The starting design is an 83-residue minibinder that sits strand to strand against a type 11 methyltransferase from Paenibacillus.

Target: MYFTCFSDRDFNNGVGRKVEEGTYEYKKGKYAHFFTEKNLIEHFNDLNILETGSIKEYLTHAEKQQEYELRYIIVQNIG

Starting binder: QKLKNRFRIVIPLTIEKEKDSSGKTYYVYRFDLYVYDKNTKDPPDRPAVRHIVLSNSPYSKKELKKVYKLFKKYFRKSFKFLQ

Co-folded model of the target and the binder:
Amino acid sequence: MYFTCFSDRDFNNGVGRKVEEGTYEYKKGKYAHFFTEKNLIEHFNDLNILETGSIKEYLTHAEKQQEYELRYIIVQNIG
Amino acid sequence: QKLKNRFRIVIPLTIEKEKDSSGKTYYVYRFDLYVYDKNTKDPPDRPAVRHIVLSNSPYSKKELKKVYKLFKKYFRKSFKFLQ
């Protein structure tokens, strides 16, 4: 199983209003949790973790390219 | 007080049937988590969490239910302020 989420290294981390540890309203009305590697590993600690890492993702939104820095985690499948 | 507690939480599931280079069929199950204020006109351009499952066979309803439970468990750990 493959999960991607925002990295704590993403430019949006810490820019907006903090609503809880690592969780921000990084744009008006938009919420995300920004994971450190430790936080990600602990978050999935009840599964068999196979790999973690980082990737950059470039998405076009409203004719503008947005850059996101993500963390990924690969865990053992449920079936 | 916080915002009116009117957050929009959407978990769309996209299912795609694909073929590899040798013509073998596989299935791509994509679960996207979006968390945004309901007054926001558009969802964020990127989900806060994306979960991808590749399978050589289609998942049963029971198997999909297990995947949703797993995803919701980790969503709750990520966004405690929505509790």

The binder's fourth strand forms backbone hydrogen bonds with target Y2 and T4, while its third strand and the following loop pair with target Y31 and G29. Its helix lies against target F3 and H43, and its tail reaches target V19, E20 and T23.

All structures and outcomes here come from computed predictions, not from measurements. Mutations are always in the binder, and the starting design is the first running best.

## Round 1

Q: Are V to L at position 35, R to L at 50 and Y to F at 74 together positive, negative or null for affinity?

A: Null, by prediction, so the start stays. Without its hydroxyl, helix residue 74 loses the hydrogen bond to target D46 but still touches target H43 and F44. On the fourth strand, L50 finds target F6 and L70, which may compensate.

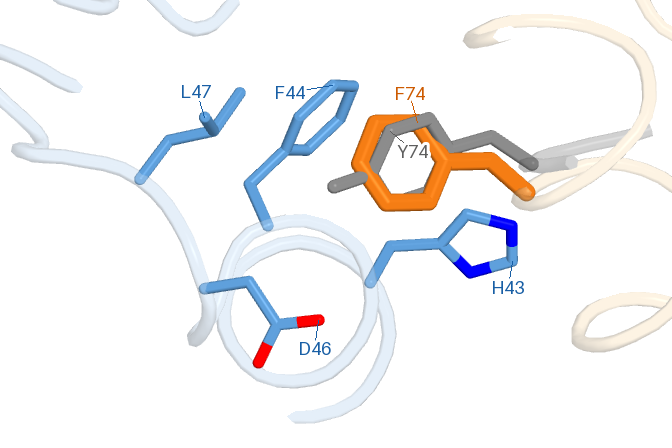
Y to F at position 74 beside target H43, F44, D46 and L47, with the old side chain gray, the new orange and the target blue. Each close-up shows one of several predicted models, with close polar atoms joined by dashes; the text goes by what most predictions agree on, which may be fewer bonds.

## Round 2

Q: Rank I to V at position 52, Y to M at 74 and F to S at 79 against the running best: which binds more strongly?

A: The running best is predicted to. The variant cannot be placed reliably, so its contacts are unknown. It gives up two interface rings, including F79, whose packing against target T23, Y31 and A32 a small serine is unlikely to replace.

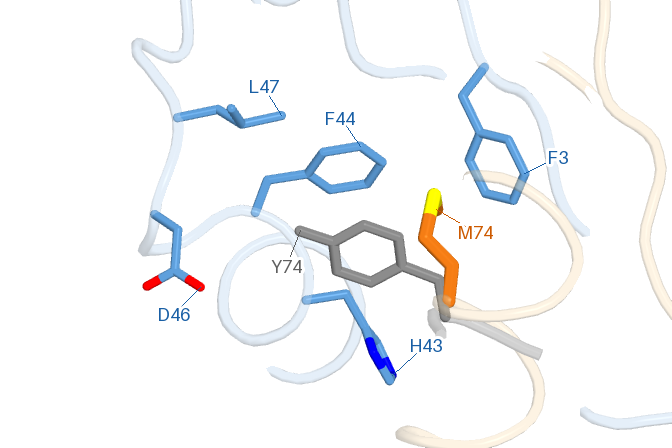
Y to M at position 74, with target H43, F44 and D46.

## Round 3

Q: Do F to W at position 71, Y to P at 74 and F to Y at 81 weaken the interaction?

A: Yes, the modelled interaction weakens, and the binder's placement becomes uncertain. Proline may disrupt the helix that presents F71 to target F3 and Y74 to target H43, though either enlarged aromatic could also contribute.

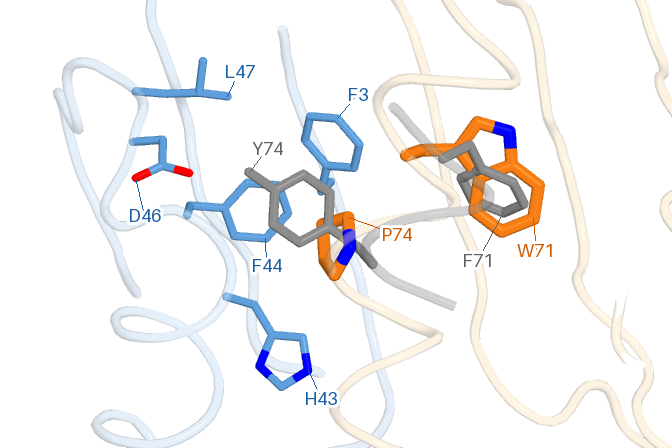
Y to P at position 74 and F to W at 71, with target F3 and H43.

## Round 4

Q: Following P to V at position 44, K to R at 77 and F to L at 81, how does the binder compare with the running best?

A: It is predicted to bind worse, with no dependable structure to show why. The tail's F81 originally lies against target V19, E20, T23 and Y31, a patch that leucine may cover less well.

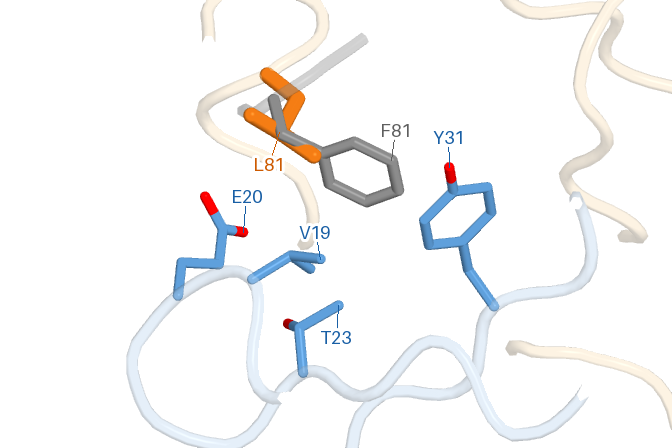
F to L at position 81, with target V19, E20, T23 and Y31.

## Round 5

Q: Are S to A at position 78 and F to L at 79 positive, negative or null for affinity?

A: Negative, by prediction, and the new contacts are unresolved. Alanine lacks the hydroxyl that S78 offers target H43, and leucine removes a flat ring from beside target Y31. Either loss could matter.

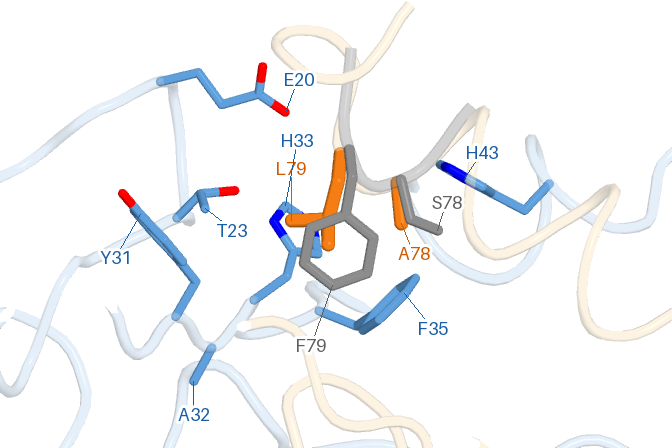
S to A at position 78 and F to L at 79, with target T23, Y31 and H43.

## Round 6

Q: Which binds more strongly, the running best or a variant with V to A at position 49, R to S at 50 and H to I at 51?

A: The variant is predicted to be far stronger and becomes the running best. On the fourth strand, A49 settles against target F3 and C5, which valine only grazes. S50 keeps the backbone bond to target T4. I51 gives up histidine's hydrogen bond to target Y2 but offers target M1 and F3 a wholly nonpolar partner. A closer hydrophobic fit is plausible, though no single mutation can take the credit.

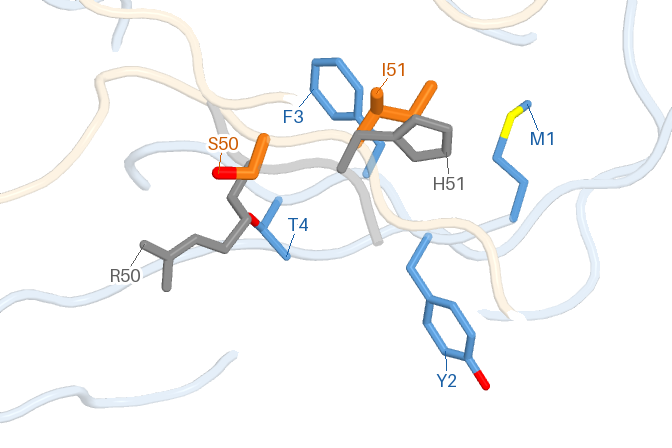
H to I at position 51 and R to S at 50, with target M1, Y2, F3 and T4.

## Round 7

Q: Do D to Q at position 37, P to F at 47 and K to T at 77 weaken the interaction?

A: Yes, predicted binding falls sharply, and no trustworthy arrangement emerges. In the running best, D37 hydrogen-bonds to target G29 and Y31, and K77 rests on target H43. P47 hardly meets the target but may brace its own loop.

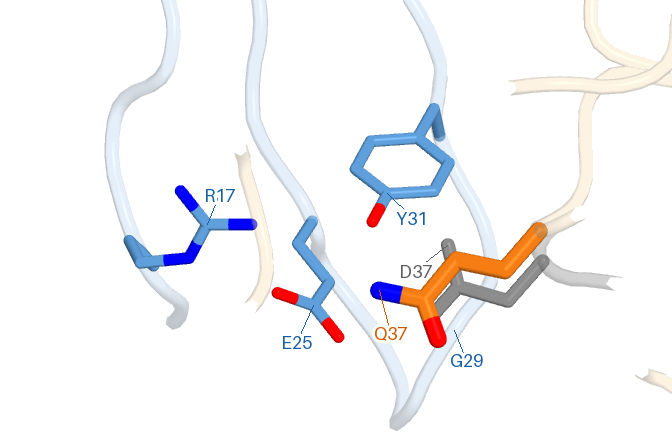
D to Q at position 37, overlaid on the earlier pose, with target E25, G29 and Y31.

## Round 8

Q: Following D to Q at position 45, P to F at 47 and S to W at 78, how does binding compare?

A: It is predicted to be far worse. Loop residue 45 trades a salt bridge to target K27 and a hydrogen bond to target Y68 for a hydrogen bond to target H61. F47 finds little to touch. W78 adds packing against target F35 and H43, so the loop changes may be the costly ones.

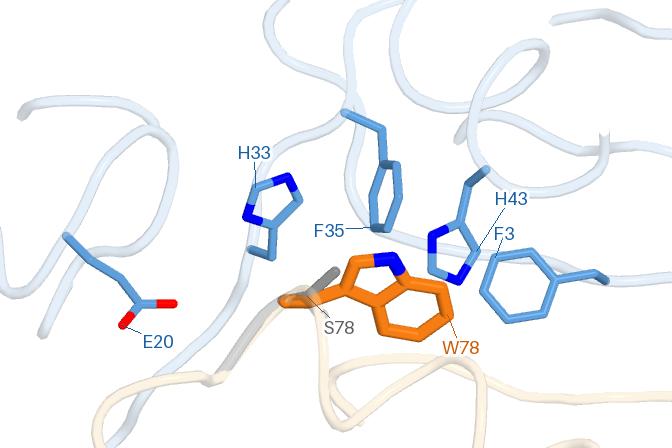
S to W at position 78, with target H33, F35 and H43.

## Round 9

Q: Rate R to K at position 46 with L to Y at 54: positive, negative or null?

A: Negative for predicted affinity. K46 retains arginine's salt bridge to target E57 and its packing against target F6, Y68 and L70. The visible loss is on the fourth strand, where Y54 drops leucine's contact with target Y2, although binder I52 picks that up. The contacts leave the cause unclear.

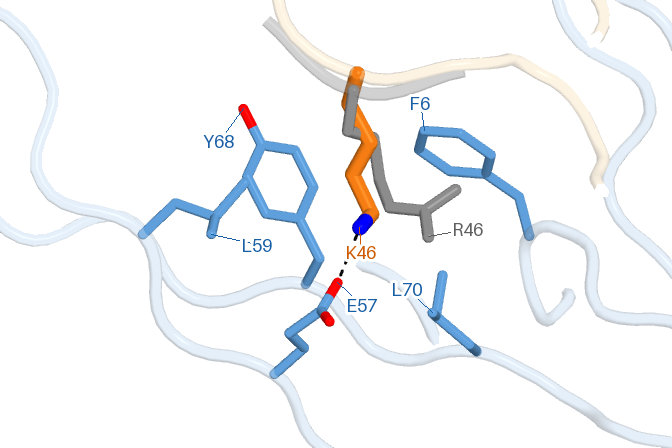
R to K at position 46, with target F6, E57, Y68 and L70.

## Round 10

Q: Rank A to D at position 48, A to N at 49 and S to R at 50 against the running best: which binds more strongly?

A: The running best, by a wide predicted margin. D48 gains a hydrogen bond to the backbone of target H33, and R50 a salt bridge to target E57, but positions 48 and 49 lose their packing against target A32 and C5. Burying polar groups along this strand probably costs more than the new bonds repay.

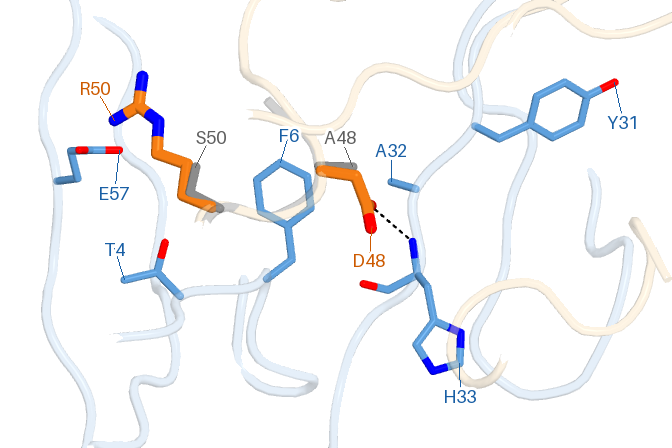
A to D at position 48 and S to R at 50, with target A32, H33 and E57.

## Round 11

Q: Do I to V at position 52, Y to W at 74 and S to H at 78 weaken the interaction?

A: No, predicted binding is essentially unaffected, and the running best stays. V52 preserves the backbone bond to target Y2. W74 extends to target F3 and F35, and H78 hydrogen-bonds to target H33 and H43. Binder D37 loses its hold on target Y31, perhaps offsetting those gains.

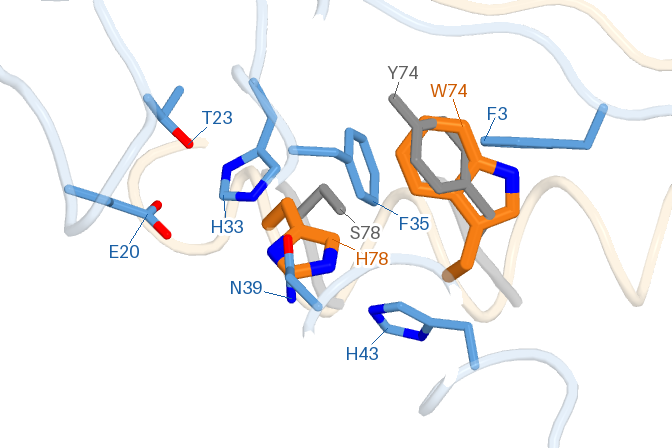
S to H at position 78 and Y to W at 74, with target F3, H33, F35 and H43.

## Round 12

Q: Following A to E at position 48, I to R at 51 and F to V at 81, how does the binder compare?

A: It is predicted to bind far worse and has no reliable placement. Charges replace the nonpolar side chains facing target A32, M1 and F3, probably a poor match, while the tail loses its ring beside target V19.

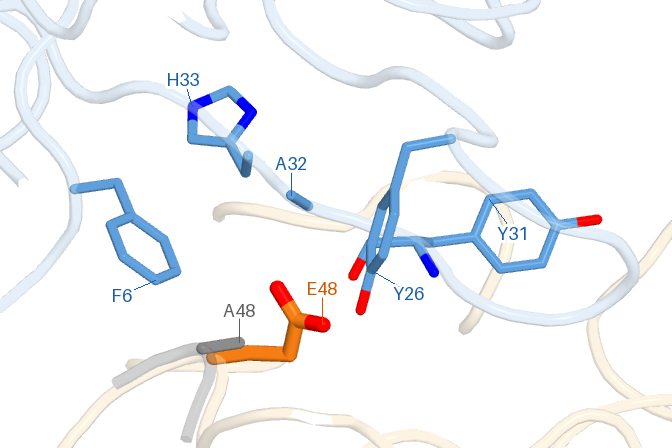
A to E at position 48, with target F6, Y26 and A32.

## Round 13

Q: Are Y to K at position 36, V to Y at 53 and S to I at 78 positive, negative or null?

A: Null for predicted affinity, so none is kept. I78 gains nonpolar contacts with target F3 and F35. That may balance the loss of position 53's contact with target M1 and of backbone bonds to target G29 and Y31.

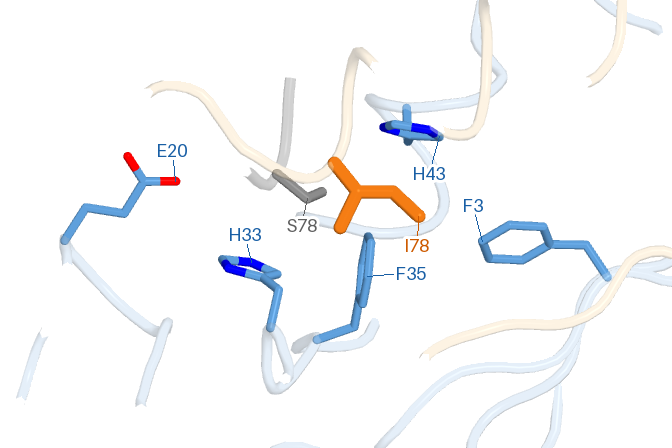
S to I at position 78, with target F3, H33 and F35.

## Round 14

Q: Which binds more strongly, the running best or a variant with D to I at position 37, S to L at 78 and F to V at 79?

A: The prediction favors the running best. L78 reaches target F3 and F35, but I37 cannot make aspartate's hydrogen bond to target Y31. V79, apparently too short, loses all of phenylalanine's packing against target T23, Y31, A32 and H33.

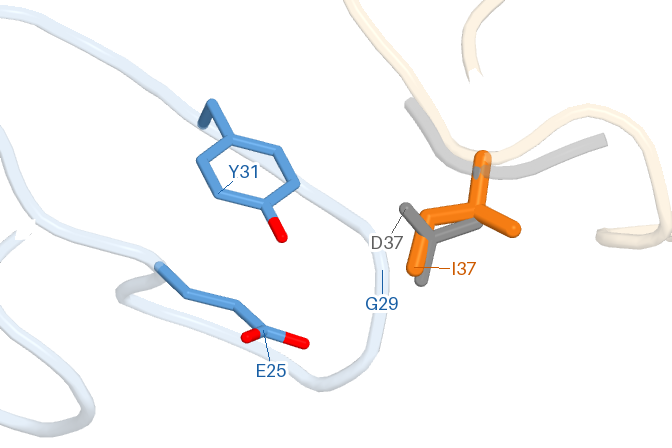
D to I at position 37, with target E25, G29 and Y31.

## Round 15

Q: Do V to L at position 35 and D to Y at 37 weaken the interaction?

A: Yes, the computed interaction is weaker. Target Y31 loses both its backbone bond to strand residue 35 and its hydrogen bond to loop residue 37. Removing aspartate's charge from beside the similarly negative target E25 seems insufficient compensation.

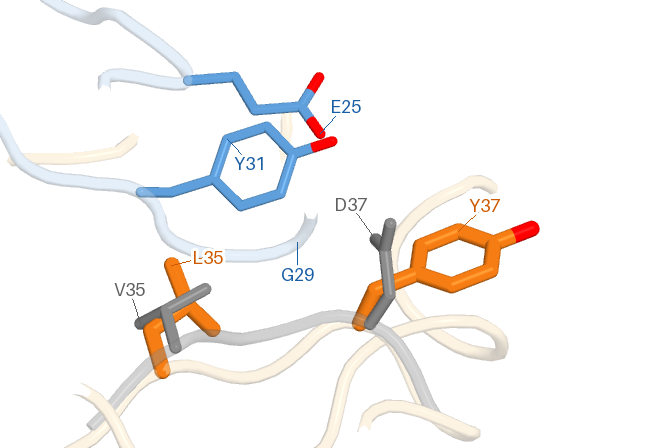
D to Y at position 37 and V to L at 35, with target E25, G29 and Y31.

## Round 16

Q: Following K to P at position 41, P to F at 44 and A to V at 48, how does the binder compare?

A: It is predicted to bind better and becomes the running best. V48 keeps alanine's contact with target A32 and adds target Y26, suggesting room for a larger nonpolar group. In the loop, position 44 leaves target K30 and P41 only brushes it, but binder T40 now engages target G29 and K30. Strand packing and loop shape could both contribute.

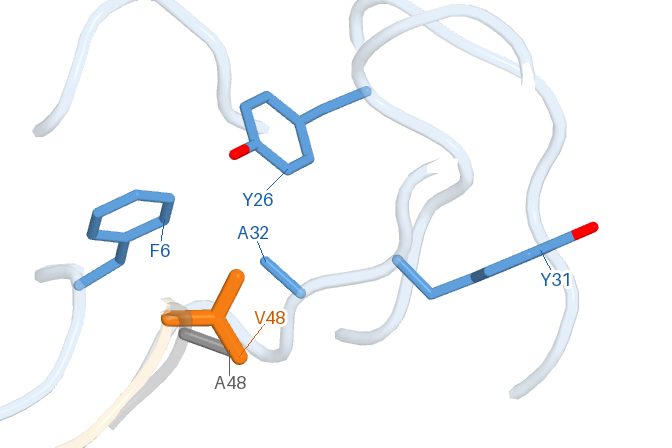
A to V at position 48, with target F6, Y26 and A32.

## Round 17

Q: Rate T to W at position 40, I to M at 52 and K to Q at 77: positive, negative or null?

A: Negative for expected affinity. W40 shifts its contacts from target G29 and K30 to target K28 and G29, while M52 keeps isoleucine's contacts. Q77 loses the hydrogen bond to the backbone of target H43, and binder D37 loses its bond to target Y31, which may explain the decline.

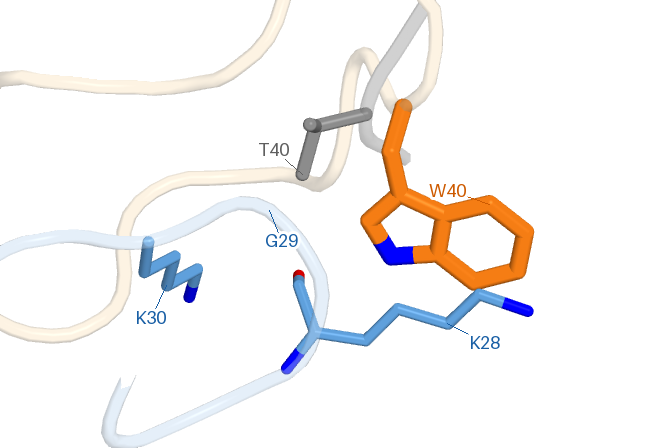
T to W at position 40, with target K28, G29 and K30.

## Round 18

Q: Rank T to P at position 40 and K to L at 80 against the running best: which binds more strongly?

A: The variant is predicted to be stronger, and both mutations carry forward. P40 gives up threonine's hydrogen bond, but neighboring N39 now bonds to the backbone of target K28 and lies against target G29 and K30. Consecutive prolines may steady this loop. In the tail, L80 keeps the backbone bond to target E20 and adds packing there.

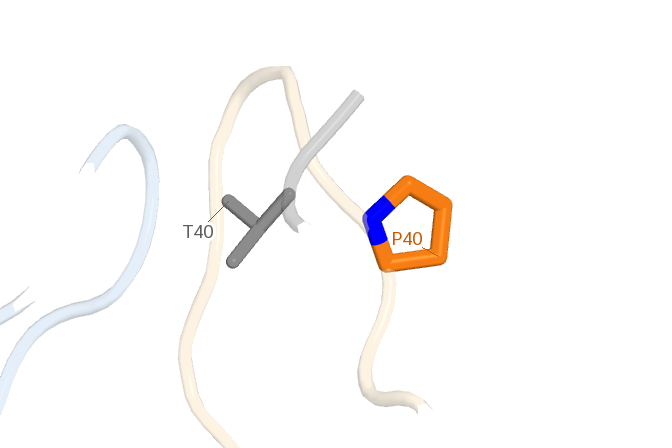
T to P at position 40, with the old binder overlaid on the new pose and no target residue near enough to draw.

## Round 19

Q: Do D to K at position 37, R to A at 46 and F to Q at 81 weaken the interaction?

A: Yes, predicted binding is far weaker. K37 loses the hydrogen bond to target Y31 and brings a positive charge near target R17. A46 forfeits the salt bridge to target E57 and packing against target F6 and L70, while Q81 lets go of target V19.

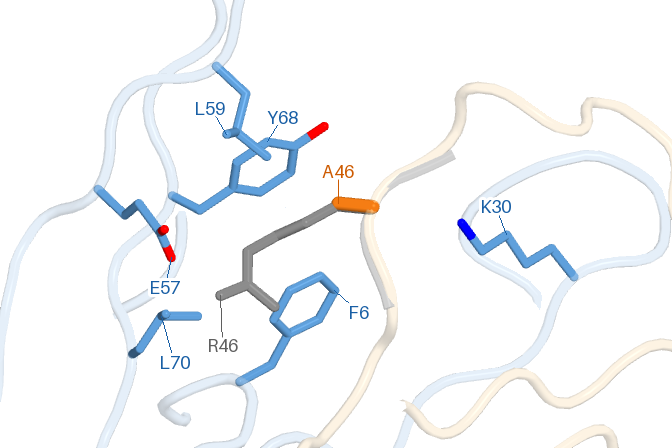
R to A at position 46, with target F6, E57, Y68 and L70.

## What this target wants

The best design comes from round 18 and also carries the mutations of rounds 6 and 16. It is predicted to bind far better than the start, with a confidently modelled interface.

Final binder: QKLKNRFRIVIPLTIEKEKDSSGKTYYVYRFDLYVYDKNPPDPFDRPVASIIVLSNSPYSKKELKKVYKLFKKYFRKSFLFLQ

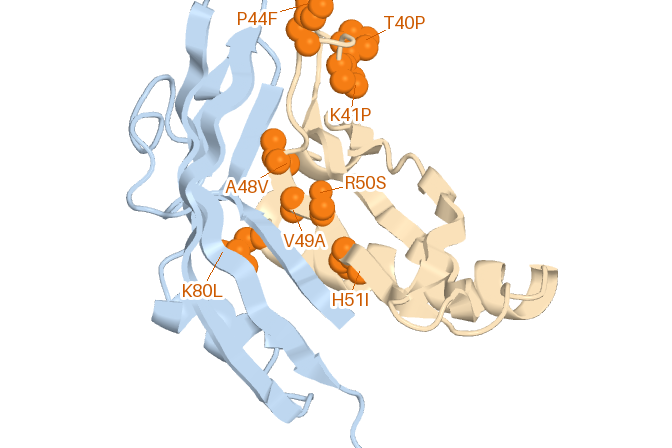
The final complex, with the target pale blue, the binder pale orange and the side chains that differ from the start as orange spheres.

Because mutations come in groups, the lessons for single positions are inferences. The predictions favor a fourth strand that pairs with target Y2 and T4 through its backbone and presents compact nonpolar side chains: V48 against target F6, Y26 and A32, A49 against target F3 and C5, and I51 against target M1 and F3.

In the preceding loop, they favor D37 for its hydrogen bond to target Y31, prolines at 40 and 41, and complementary charges: D45 near target K27 and K30, and the long R46 reaching target E57. On the helix, they favor an aromatic at 74 and lysine at 77, beside target H43, while 78 appears to tolerate histidine or isoleucine. In the tail, they favor phenylalanines at 79 and 81 around a leucine at 80.

The predictions argue against charges at binder positions 48 and 51, phenylalanine in place of P47, and replacing D37, R46, F79 or F81. Extra contacts from a bulkier helix bring no predicted gain in the combinations tried, so the fit of the strand, loop and tail comes first.